# Designing a minibinder for a trypanosomatid acyl carrier protein

The target is acyl carrier protein from Trypanosomatidae.

Target sequence: GSHMNDVLTRVLEVVKNFEKVDASKVTPESHFVKDLGLNALDVVEVVFAIEQEFILDIPDHDAEKIQSIPDAVEYIAQNPMAK

Starting binder sequence: SEEEDAAREAELEALIEELTPDEFPQLLATVMPALKEIMRNAPGESKRARRRTLAIIGIEKAKKLIAQR

A model of the two together, with the target as the first chain:
């Protein structure tokens, strides 16, 4: 698969495995709050889990903008430090 | 207690519903660094204790955002 496909797959798995998330509702387009019903604390913890998956330290200014699967995928795919 | 922690998160959710789309990222910008600080300084802390601390911080920030209007 492509680099983008690899990033998408890994982001999807992190989000599907998050305790409060109904994995069956997760799509590549899911918004964390609007589509998955997560509250603000859940969003913060999900973004942190994504950081751990890719071994990243996302600056807070960038992290606050990650509110959906596409946001996360775009950020990670463009980041040369992402593992 | 679990009941107090649940009530606190419910209060936060109610406050968040009053925030504008511009205010929600500002809440996250406060809570995100707080999580990172907790993980750095107290990595062995329980998830429940961490969520309680974050909820307190989030409620305070949400109230400030609403009050600043």
């Amino acid at each position: 698969g492509s680099h983008m496909n690899d990033v998408l797959t890994r982001v999807l798995e992190v989000v599907k495995n998050f305790e409060k998330v109904d994995a069956s509702k997760v799509t590549p387009e899911s918004h964390f709050v609007k589509d998955l019903g997560l509250n603000a604390l859940d969003v913060v913890e999900v973004v942190f889990a994504i950081e751990q998956e890719f071994i990243l330290d996302i600056p807070d200014h960038d992290a606050e903008k990650i509110q959906s699967i596409p946001d996360a995928v775009e950020y990670i795919a463009q980041n040369p430090m992402a593992k | 207690s679990e009941e107090e922690d649940a009530a606190r998160e419910a209060e936060l959710e109610a406050l968040i519903e009053e925030l504008t789309p511009d205010e929600f990222p500002q809440l996250l910008a406060t809570v995100m660094p707080a999580l990172k600080e907790i993980m750095r300084n107290a990595p062995g802390e329980s998830k429940r204790a961490r969520r309680r601390t974050l909820a307190i911080i989030g409620i305070e920030k949400a109230k400030k955002l609403i009050a600043q209007r």

Every structure and binding effect here is computed, not measured.

## Helix 1 and the target's Leu41

With Leu12→Trp, the binder's predicted hold on the target loosens sharply. Leu12 rests against the target's Leu41. Tryptophan reaches target Asn39 and Ala40 as well, but the binder's Glu9 loses its own contact with Leu41, suggesting that the large ring crowds its neighbors. The starting design remains the parent, the best design so far and the basis for the next variant.

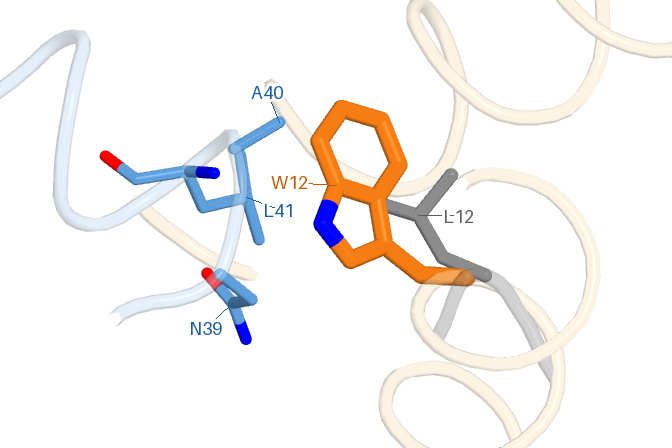
Leu12→Trp, with the old side chain in gray, the new one in orange, and target Asn39, Ala40 and Leu41 in blue. Each close-up shows one of several predicted models, with close polar atoms joined by dashes; the description keeps to bonds found in a majority of the models.

## Helix 2 and the target's acidic patch

Predicted binding with Pro33→Lys improves. Proline lies against the target's Asp60, whereas lysine only grazes it, and the binder's Leu54 slips away from target Leu41. These contacts do not explain the gain. Removing a proline may steady helix 2, and a positive charge may suit the acidic surroundings. This variant becomes the parent.

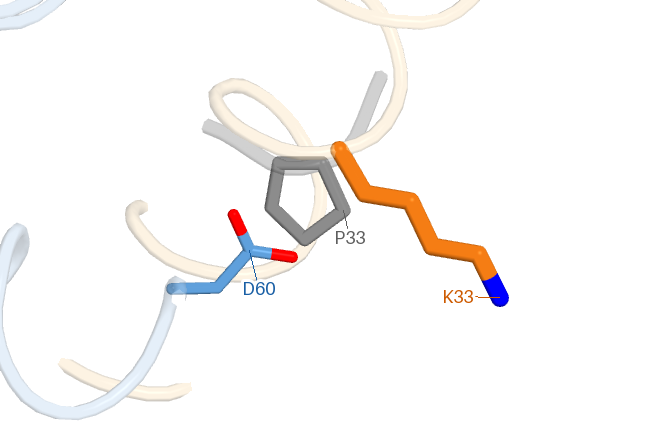
Pro33→Lys beside the target's Asp60.

For Pro25→Ala, the computed verdict is favorable. Both residues touch the target's Glu64, so the benefit may lie in the backbone of helix 2, which alanine leaves less constrained. Ala25 is carried forward.

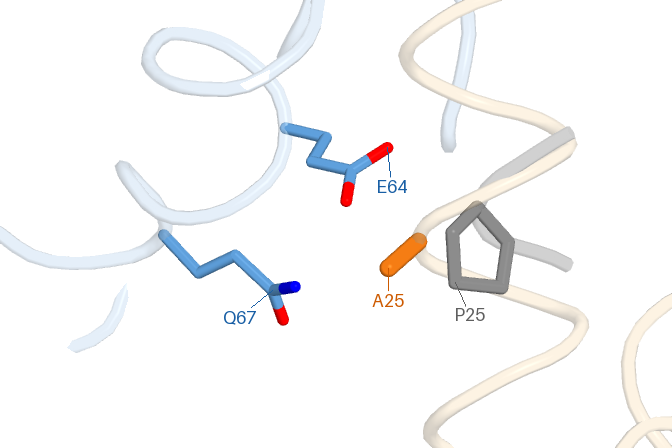
Pro25→Ala with the target's Glu64 and Gln67.

Lys36→Glu leaves a weaker predicted binder. Lysine forms salt bridges with the target's Glu51 and Asp57 and a hydrogen bond to the backbone of its Ile58. Glutamate gives these up and puts a negative charge near target Glu51, Asp57 and Asp60, probably turning attraction into repulsion. Lys36 stays.

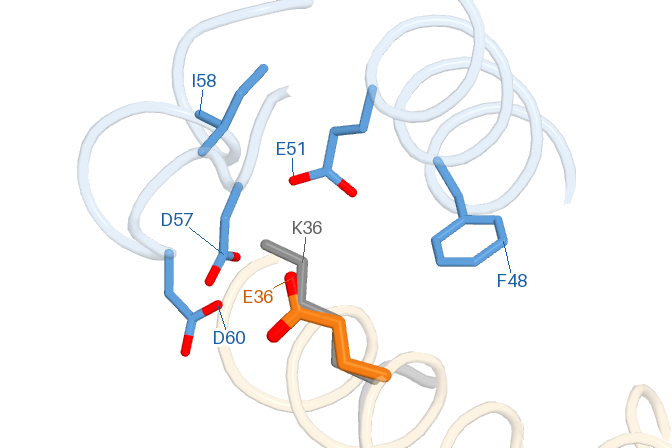
Lys36→Glu among the target's Phe48, Glu51, Asp57, Ile58 and Asp60.

With Ala29→Tyr, the modelled grip loosens. Alanine sits against the target's Asp60 and Glu64, and tyrosine adds its His61. Nearby, binder Met32 reaches target Ala63, and binder Lys36 forms a salt bridge with Asp60. The extra contacts leave the setback unexplained, though a rigid ring may be awkward on this polar surface. The parent is unchanged.

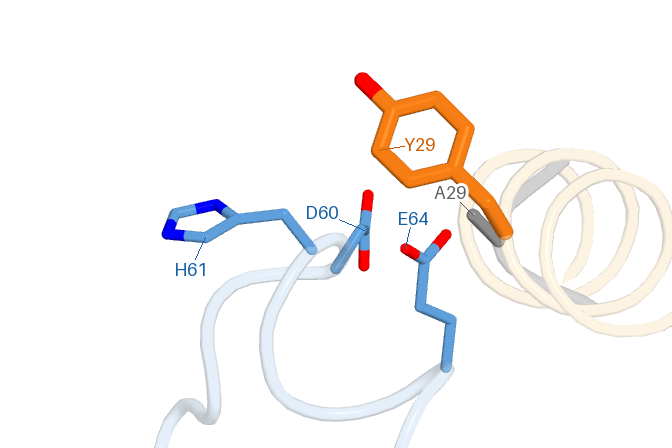
Ala29→Tyr facing the target's Asp60, His61 and Glu64.

Predicted binding with Ala29→Arg holds about level. Arginine gains the same contacts as tyrosine, including those made by its neighbors, so size alone is unlikely to be tyrosine's problem. A flexible, positive side chain may be easier to accommodate among acids, but it offers no clear advantage, and Ala29 remains.

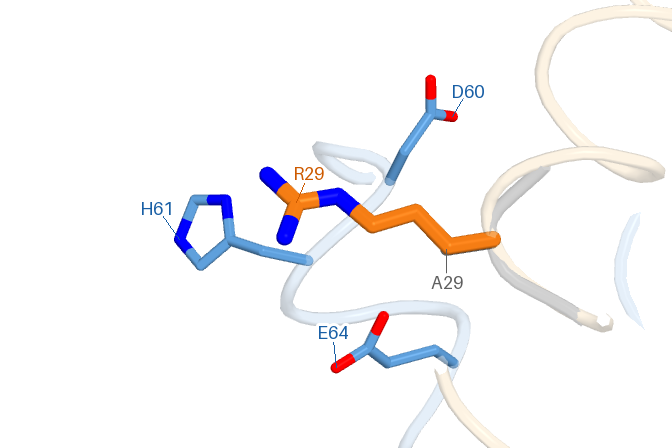
Ala29→Arg facing the target's Asp60, His61 and Glu64.

## Helices 1 and 3 around the target's Asn39 and Leu41

For Glu13→Phe, the predicted effect is neutral. Phenylalanine still touches the target's Asn39 but cannot make glutamate's hydrogen bond to it, and the binder's Glu9 loses its bond to Asn39 too. Either these bonds contribute little or the ring makes up for them. The parent keeps Glu13.

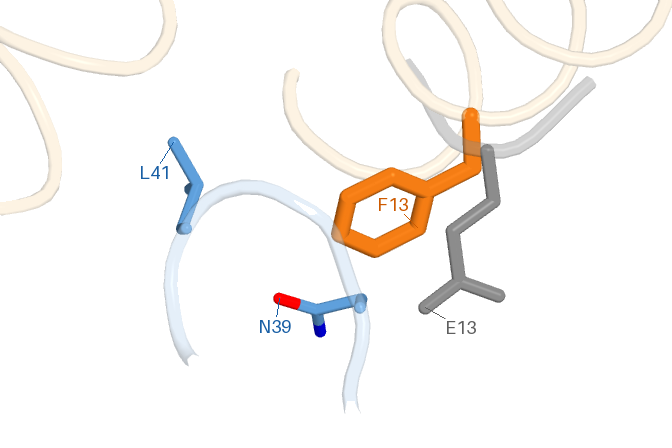
Glu13→Phe near the target's Asn39 and Leu41.

Glu9→Tyr gives a binder expected to be about as good as the parent. Tyrosine preserves the contact with target Leu41 and drops the hydrogen bond to target Asn39, which also loses interactions with binder Glu13 and Arg51. Binder Leu35 and Arg50 meanwhile engage the target's Glu45, perhaps compensating. The replacement is not kept.

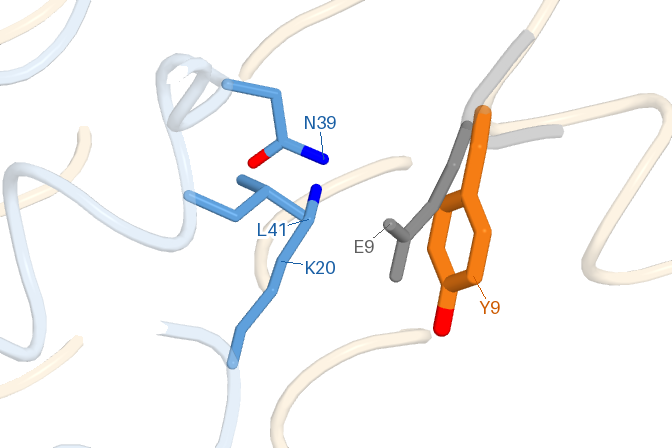
Glu9→Tyr with the target's Lys20, Asn39 and Leu41.

With Leu54→Phe, on helix 3, the computed hold weakens greatly. In this parent leucine only skims the target's Leu41, while phenylalanine presses against it. Binder Glu9 and Arg51 lose their hydrogen bonds to target Asn39, although binder Lys47 gains a salt bridge to target Glu45. The previous variant tolerates losing those same hydrogen bonds, so a poorly fitting ring is the likelier cause. Leu54 stays.

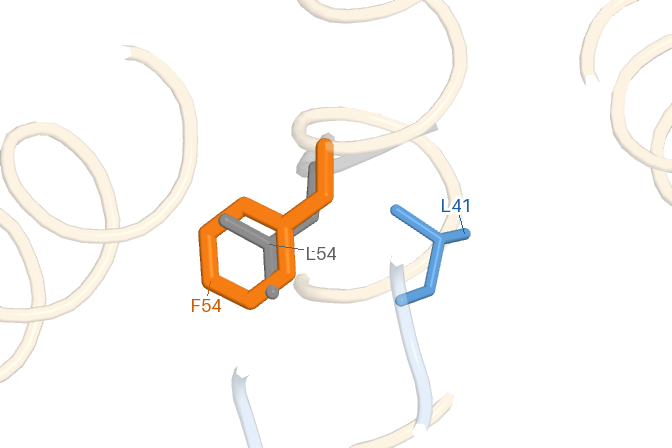
Leu54→Phe beside the target's Leu41.

## Helix 2 and the target's valines

Modelled binding with Leu28→Phe improves. Leucine touches the target's Ala40, Val43, Glu64 and Gln67. Phenylalanine keeps Val43 and Glu64 and trades the others for Val44 and Ala63. Settling into this more hydrophobic spot appears to outweigh the contacts that binder Phe24 and Ala29 lose nearby. Phe28 joins the parent.

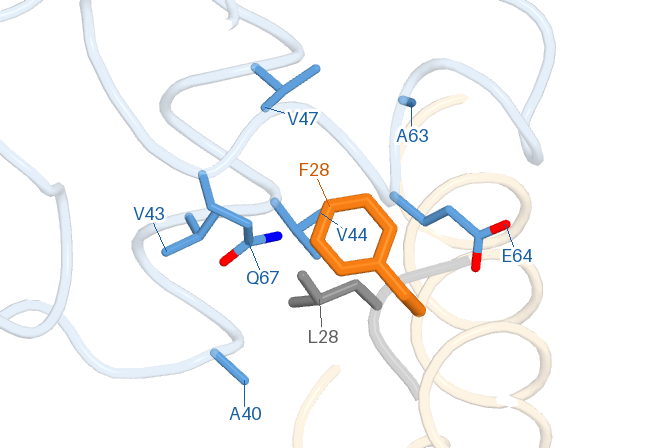
Leu28→Phe among the target's Ala40, Val43, Val44, Ala63, Glu64 and Gln67.

## The flanks of the interface

Leu54→His makes for a weaker binder in the prediction. Leucine, back in contact with the target's Leu41 in this parent, gives way to a polar ring that hardly reaches it. Target Glu45 gains a salt bridge with binder Lys47 but loses contact with binder Leu35. Taken with the phenylalanine result, this suggests that an aliphatic side chain fits here better than a ring. Leu54 is retained.

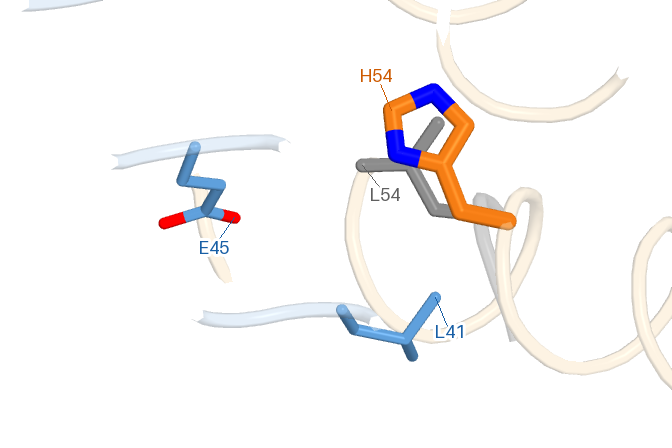
Leu54→His with the target's Leu41 and Glu45.

With Phe24→Tyr, on helix 2, the predicted hold is essentially unchanged. Either ring just brushes the target's Ala40 and Gln67, and the added hydroxyl finds no partner on the target. Phe24 stays.

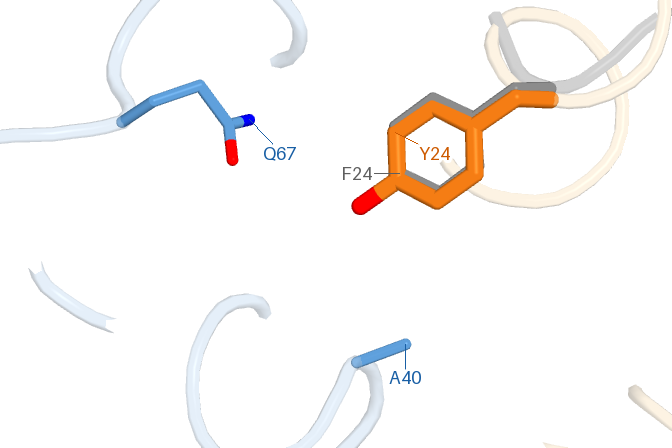
Phe24→Tyr near the target's Ala40 and Gln67.

Computed binding with Met39→Glu holds roughly steady. Both side chains lean on the target's Phe48 from the other end of helix 2. Glutamate's carbon stem may supply enough contact while its charge stays exposed to water. The parent keeps Met39.

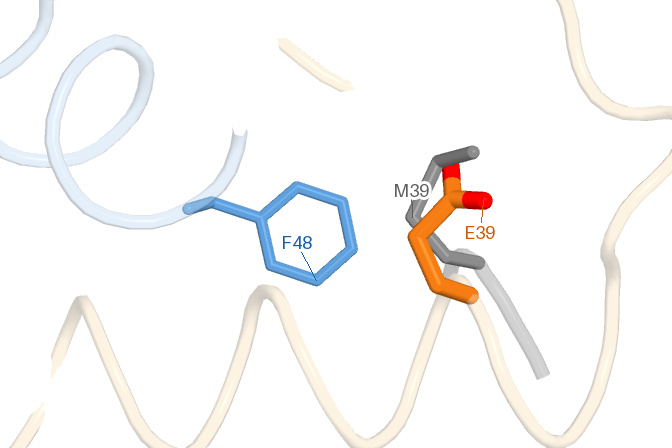
Met39→Glu beside the target's Phe48.

For Ala55→Trp, on helix 3, the predicted verdict is strongly unfavorable. Alanine scarcely meets the target's Leu41. Tryptophan makes full contact, but binder Glu9 and Leu12 both lose theirs with that residue, and binder Arg51 loses its hydrogen bond to target Asn39. The bulky ring seems to win its place at the expense of helix 1. Ala55 remains.

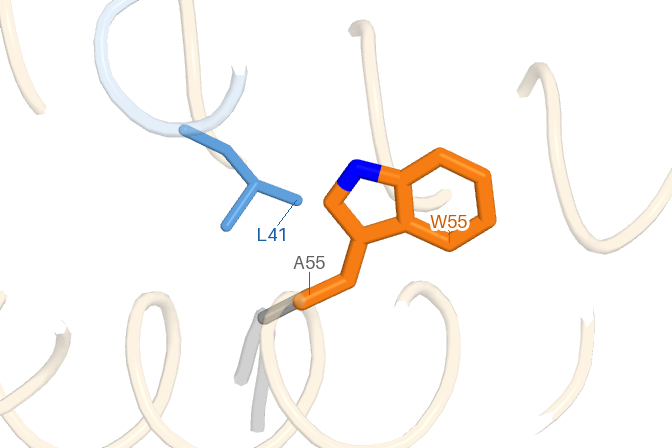
Ala55→Trp beside the target's Leu41.

## Along the binding face of helix 2

Met32→His yields a stronger predicted binder. Methionine lies against the target's Val44 and Val47. Histidine instead hydrogen bonds to target Glu51 and Asp60 and touches Ala63, while binder Lys36 settles against Glu51. Pairing with the acidic patch is apparently worth more here than the hydrophobic contact given up. His32 is carried forward.

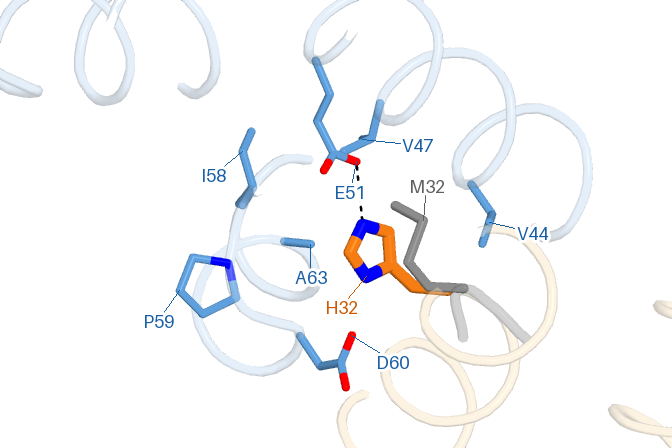
Met32→His among the target's Val44, Val47, Glu51, Asp60 and Ala63.

With Phe28→Leu, a return to the starting residue, the modelled hold is about the same. Leucine swaps target Val44 and Ala63 back for Ala40 and Gln67. Binder Phe24 and Ala29 recover their contacts, while binder Glu13 loses a hydrogen bond to the backbone of Ala40. Phenylalanine's earlier advantage may therefore depend on its neighbor at position 32, now histidine. The parent keeps Phe28.

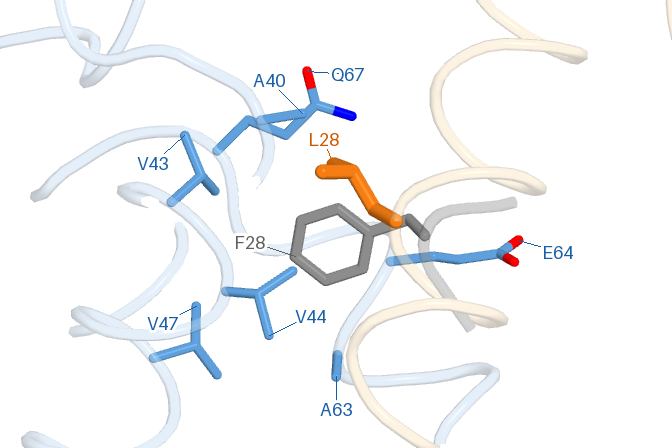
Phe28→Leu among the target's Ala40, Val43, Val44, Ala63, Glu64 and Gln67.

Predicted binding with Phe24→Tyr, now alongside His32, stays about level. Where phenylalanine makes only glancing contact with target Ala40 and Gln67, tyrosine this time hydrogen bonds to Gln67. A bond at the rim may do little more than replace one with water. The replacement is not adopted.

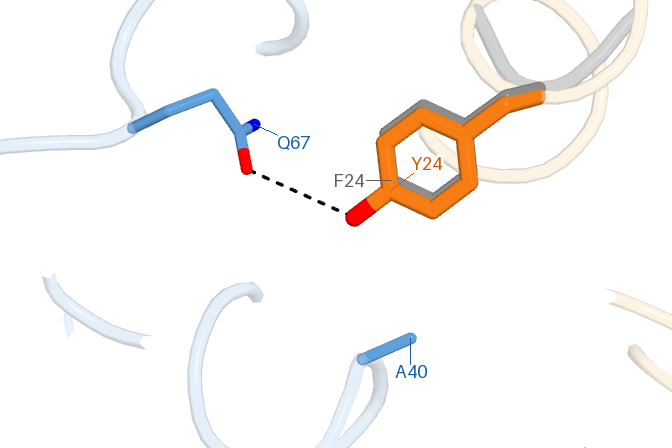
Phe24→Tyr with the target's Ala40 and Gln67.

## The whole interface

The best design combines Pro25→Ala, Leu28→Phe, Met32→His and Pro33→Lys. It is predicted to bind far better than the starting design, and its interface is modelled with confidence.

Final binder sequence: SEEEDAAREAELEALIEELTPDEFAQLFATVHKALKEIMRNAPGESKRARRRTLAIIGIEKAKKLIAQR

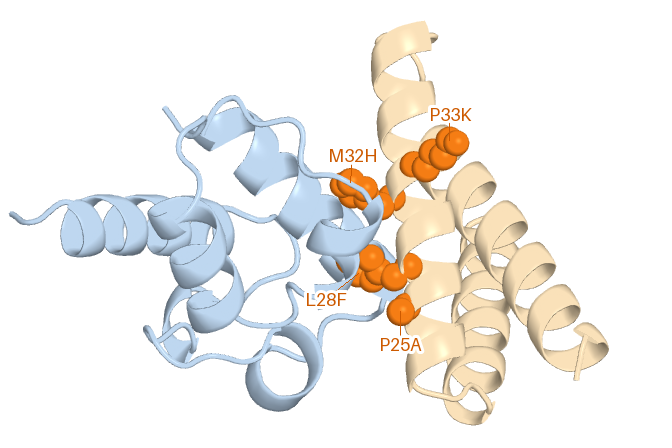
The final complex, with the target in pale blue, the binder in pale orange, and side chains that differ from the start as orange spheres.

The predictions favor a binder whose helix 2 serves two kinds of surface. Toward the target's acidic Glu51, Asp57 and Asp60, they favor a positive side chain at binder position 36 and a hydrogen-bonding histidine at 32. Toward the target's Val43, Val44 and Phe48, the binder presents hydrophobic Phe28, Val31 and Leu35, though the latter two are never varied and leucine does about as well at 28 once His32 is present. Alanine at 25 and lysine at 33 are preferred to proline, while binder positions 9, 13, 24 and 39 tolerate the replacements tried.

Around the target's Leu41, the predictions favor modest aliphatic side chains on the binder: leucine at 12 and 54, and alanine at 55. They argue against rings at those positions, tyrosine at 29 and a negative charge at 36.